The target is 2-aminomuconate deaminase, with this sequence: MTSDAVRRVQSGSPWEESFGFARAVAAGDRVLVAGTTAFRGEVLHGEGDPYEQAKVAFTHAVEALGEFGLGAESVIRTRMYLTHMRDVEAVGRAHKEIFDPVRPAATLLVVEGFVDPRILVEVEIEAFRG

The binder starts as: RSVLELVKKNSANVELPGNRRVYGRLYEYDDDDGTYYYIDLYLYEESDDGLKYSSILERKEEEIDADDYDEDEIERLFREAVEEFVEQFQ

All structures and changes in binding described here are computed predictions, not measurements.

Problem: What do Y23F and L51K do to the starting design, our baseline?

Solution: Predicted binding is reduced. Binder F23 still rests against target E47, P117 and R118, but K51 gives up the leucine's hold on P14, W15 and S18. A charged side chain probably suits that largely nonpolar patch poorly, though the missing tyrosine hydroxyl could also matter.

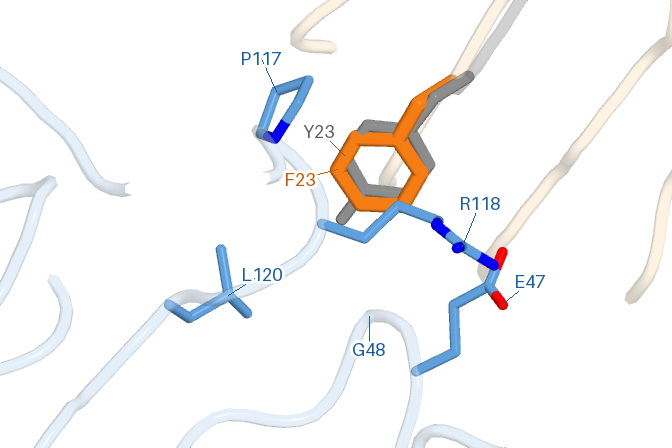
Y23F beside target E47, P117 and R118, with the old side chain gray, the new one orange and target residues blue. The close-ups each come from a single predicted structure, whose polar contacts are dashed; a bond that most other predictions lack is treated as absent in the text.

Problem: How does the binder fare with Y23K and K52E?

Solution: It ranks far lower, with no reliable placement on the target. Lysine replaces a ring that lay against target E47, P117 and R118, while binder K52 only grazed W15, E42 and V115. Either losing the ring or reversing the charge could be responsible.

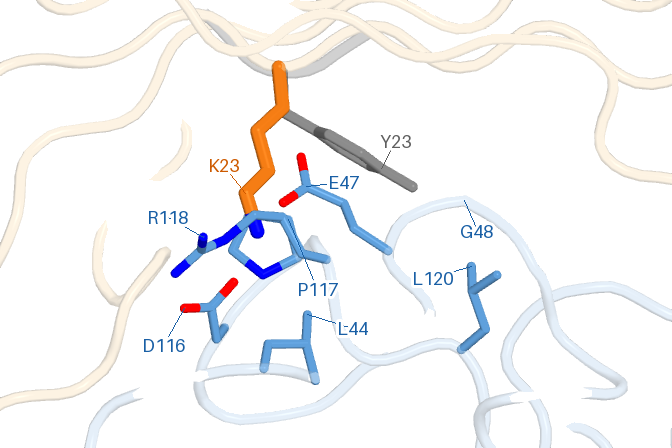
Y23K, laid onto the earlier design's pose, near target E47, P117 and R118.

Problem: What follows from Y27A with Y53L?

Solution: The design is predicted to bind worse. Binder Y27 packed against target R86 and hydrogen-bonded to it; alanine hardly reaches it. L53 keeps the tyrosine's partners, target W15 and V115. Binder D40 gains a salt bridge to R86, but R25 ends up near that same positive charge and loses its hydrogen bond to the target's G48 backbone.

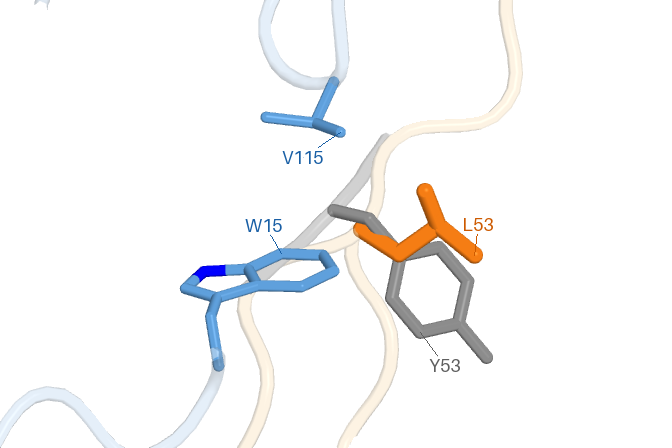
Y53L next to target W15 and V115.

Problem: What about Y29E and K52N?

Solution: Predicted binding is greatly reduced, and the pose becomes uncertain. Binder Y29 lay against target R86, whereas K52 made only glancing contact. Glutamate might in principle pair with the arginine, but without a dependable structure the cause stays open.

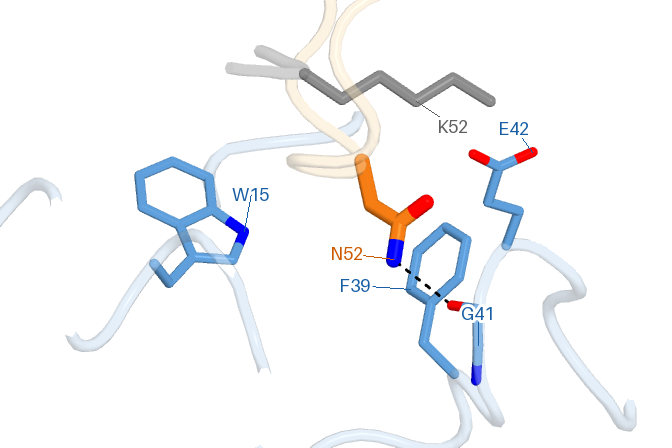
K52N with target W15, F39, G41 and E42.

Problem: What does S54R do on its own?

Solution: It is expected to reduce affinity. The backbone hydrogen bond from this fourth-strand position to target V115 survives, and the arginine adds packing on D116 and P117 and a salt bridge to D116. It also comes close to target R118, so repulsion or crowding may outweigh those gains.

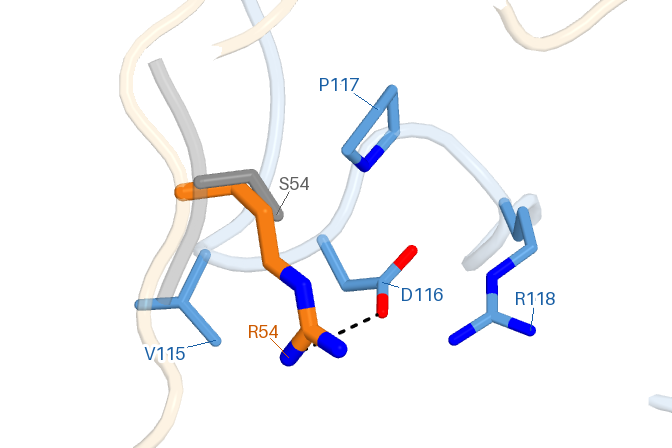
S54R alongside target V115, D116, P117 and R118.

Problem: How do Y42I and I56W change things?

Solution: The pair ranks worse. Binder I42 still touches target P117, and W56 packs against G113 and P117, where isoleucine made little contact. The contacts don't explain the drop, though aromatic rings often stack well on proline and Y42's may be missed.

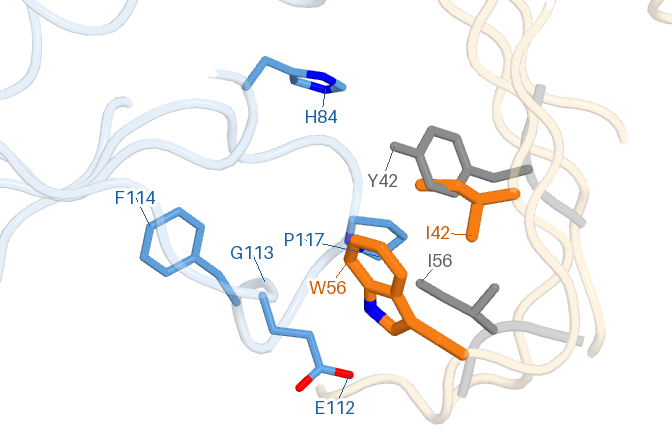
I56W and Y42I near target H84, G113 and P117.

Problem: What happens when Y27F accompanies K52N?

Solution: The binder is predicted to bind much worse. F27 packs against target H84 and R86 but lacks the hydroxyl that bonded to R86. N52 reaches target F39 and the G41 backbone. Elsewhere, binder E46 and S54 gain polar contacts with R118 and D116, while E61 loses its salt bridge to R86 and L51 leaves S18. Both K52N variants fall sharply, which casts suspicion on the asparagine without isolating it.

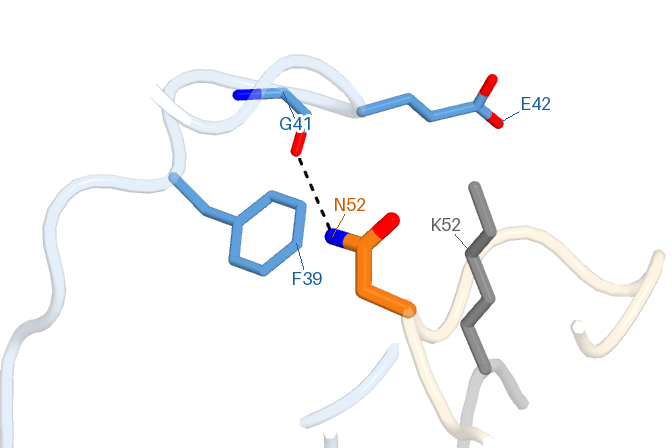
K52N beside target F39, G41 and E42.

Problem: What is the effect of Y23W with K60R?

Solution: Predicted binding is improved, and both mutations enter the baseline. Binder W23 meets the same target residues as tyrosine, E47, P117 and R118, with a broader ring that may cover them better. Binder S11 also gains a hydrogen bond to E47. Position 60 has no lasting target contact with either side chain, so tryptophan is the likelier contributor, although neither is tested alone.

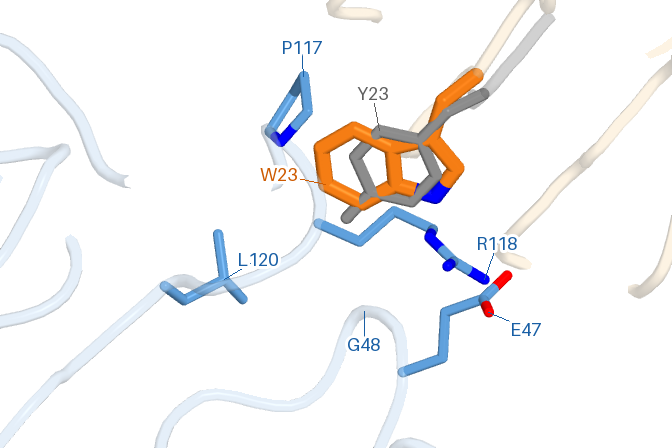
Y23W among target E47, G48, P117, R118 and L120.

Problem: Where do N13Y and R25H take the design?

Solution: It ranks far below the baseline and has no trustworthy pose. Binder N13 only brushed target E47 and R118, but R25 packed on G48 and L120 and formed a salt bridge with D87. Histidine is shorter and mostly neutral, so it probably cannot do that job; the bulk of Y13 may also interfere.

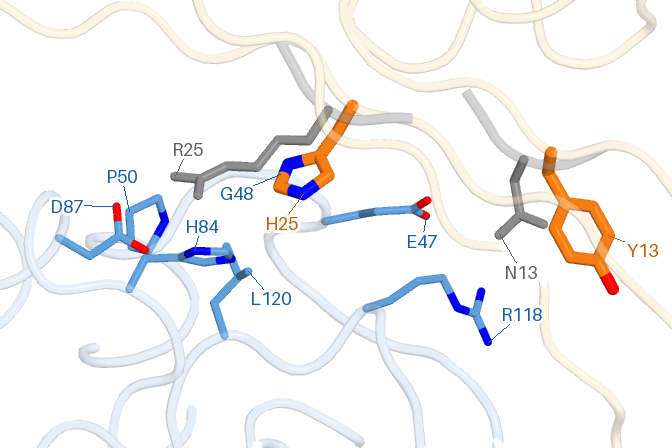
R25H and N13Y with target E47, G48, D87, R118 and L120.

Problem: What comes of K52M and S54D?

Solution: They are expected to reduce affinity. Binder M52 just skims target W15. D54 keeps the backbone pairing with target V115 but loses serine's additional hydrogen bond there, and puts a negative charge near D116. Since arginine also ranked lower, this position may prefer something small and neutral.

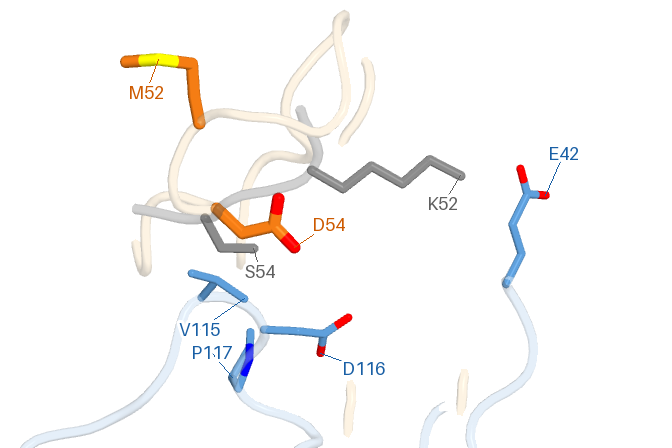
S54D and K52M near target E42, V115, D116 and P117.

Problem: How does L51A compare with the baseline?

Solution: It is predicted to bind worse. Alanine in this binder loop still touches target P14 and W15 but no longer reaches S18. Binder R25 gains a hydrogen bond to H84, and S11 loses its own to E47. Together with the lysine trial, this suggests that position 51 needs nonpolar bulk.

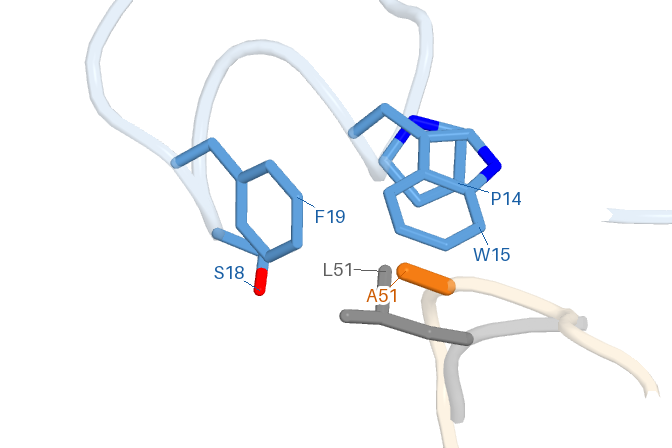
L51A facing target P14, W15, S18 and F19.

Problem: What does the single mutation S11T do?

Solution: The design ranks higher, and T11 is carried forward into the baseline. On the binder's first strand, serine's hydrogen bond to target E47 gives way to packing against that residue. Threonine's extra methyl group may improve the fit, and its branched shape generally favors a strand.

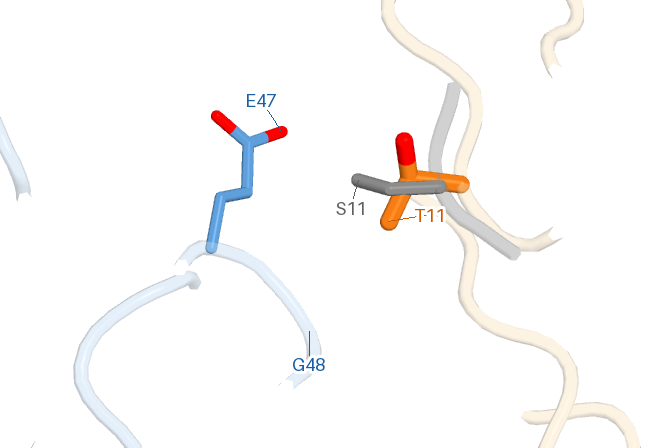
S11T next to target E47 and G48.

Problem: What do Y29D and Y53L bring?

Solution: Predicted binding is reduced. Binder D29 keeps contact with target R86 and adds a salt bridge, L53 stays against W15 and V115, and I56 loses its packing on P117. Both mutations remove an aromatic ring, and an exposed charge pair may be poor compensation.

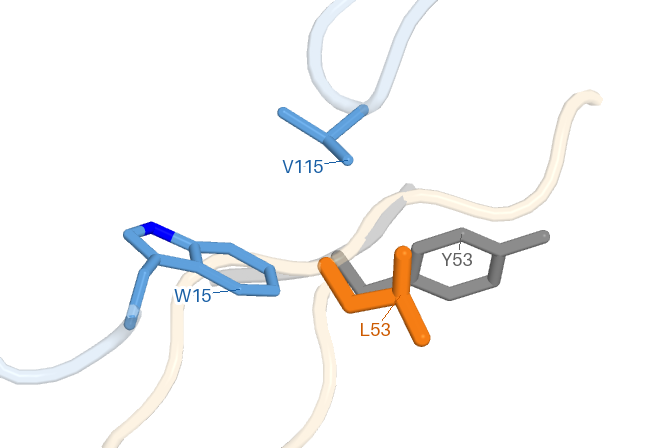
Y53L against target W15 and V115.

Problem: How does K52S do alongside I56T?

Solution: The variant ranks worse. Binder S52, like lysine, only grazes target W15 and V115. The smaller, more polar T56 scarcely reaches P117, where isoleucine packs in the current baseline, and binder S54 loses contact with that proline too. Thinner cover on P117 is a plausible cause.

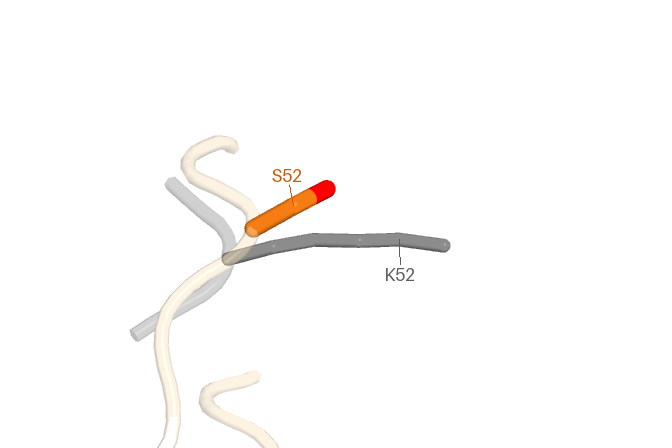
Close-up of K52S, with no target residue near enough to draw.

Problem: What happens with Y38I and K52R?

Solution: This combination is expected to reduce affinity. Binder R52 stays at the fringe of target W15 and V115, and I38 still packs on R86. Binder E63 gains a salt bridge to R86, but Y27 loses its hydrogen bond there. Tyrosine's flat face may hold the arginine better than a branched side chain does.

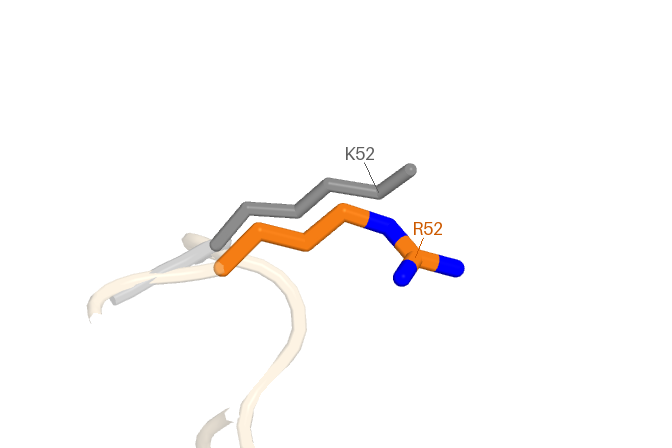
Close-up of K52R, with no target residue in range.

Problem: What is the result of N13H with W23Y?

Solution: The design ranks much lower. Binder H13 keeps the hydrogen bond to target E47 and adds packing on E47 and R118. Y23 retains the packing partners of tryptophan but not the hydrogen bond it makes to E47 in this baseline, and binder S54 and I56 both come off P117. That fits a preference for tryptophan, though histidine may share the blame.

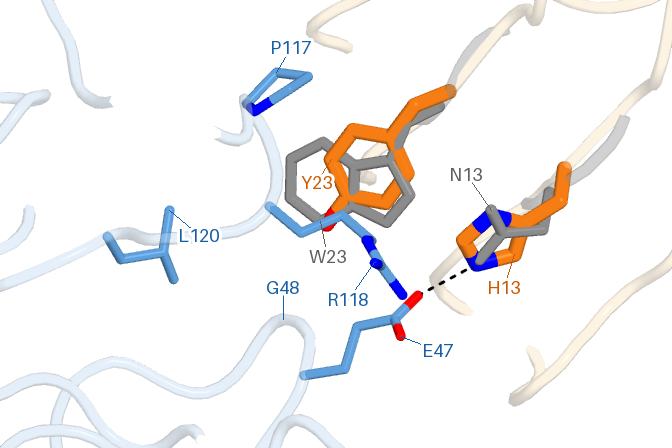
W23Y and N13H near target E47, P117 and R118.

Problem: And what does W23R do alone?

Solution: Predicted binding is greatly reduced. Arginine forms a salt bridge with target E47 and still packs on R118, but that sets two positive charges side by side. Both this position and binder I56 lose contact with P117. The site appears to need a broad ring more than a charge partner.

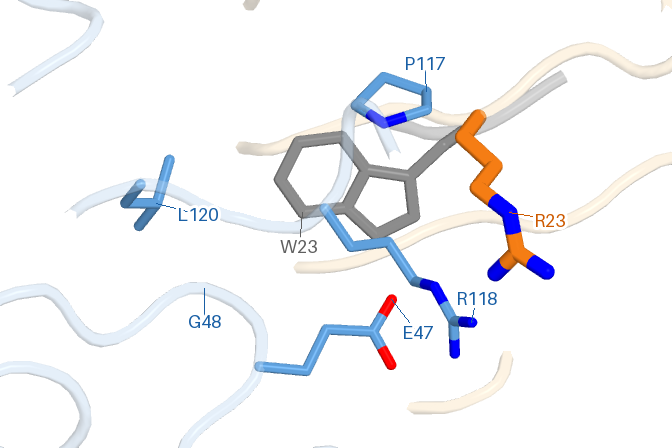
W23R among target E47, G48, P117, R118 and L120.

The best design overall carries S11T, Y23W and K60R. It is predicted to bind better than the start, and its interface is modelled with confidence.

Its sequence is: RSVLELVKKNTANVELPGNRRVWGRLYEYDDDDGTYYYIDLYLYEESDDGLKYSSILERREEEIDADDYDEDEIERLFREAVEEFVEQFQ

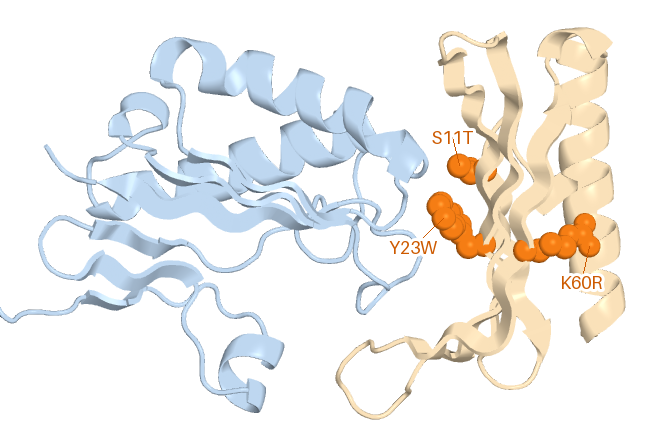
The whole final complex, with the target pale blue, the binder pale orange and the side chains that differ from the start as orange spheres.

The predictions favor a broad aromatic ring at binder position 23, with tryptophan spanning target E47, P117 and R118, and threonine at 11 and asparagine at 13 also meeting E47. Binder Y42, Y44 and I56 cover P117 further. Position 54 pairs its backbone with target V115 and seems best kept small and neutral. In the binder's loop, the predictions favor leucine at 51 and tyrosine at 53 against the nonpolar patch around target W15.

At target R86, the favored arrangement is three binder tyrosines, Y27, Y29 and Y38, with a salt bridge from E61. Nearby, binder R25 pairs with target D87 and joins D40 and Y42 in hydrogen bonding to H84. Many of these preferences rest on paired mutations and remain tentative, as does keeping K52, which makes little contact although every variant replacing it ranks lower.

The predictions argue against shrinking the side chains that pack on the target, trading aromatic rings for charges, and placing a positive charge beside target R118 or a negative one beside D116. A new salt bridge is not enough by itself: several variants gain one and still rank lower.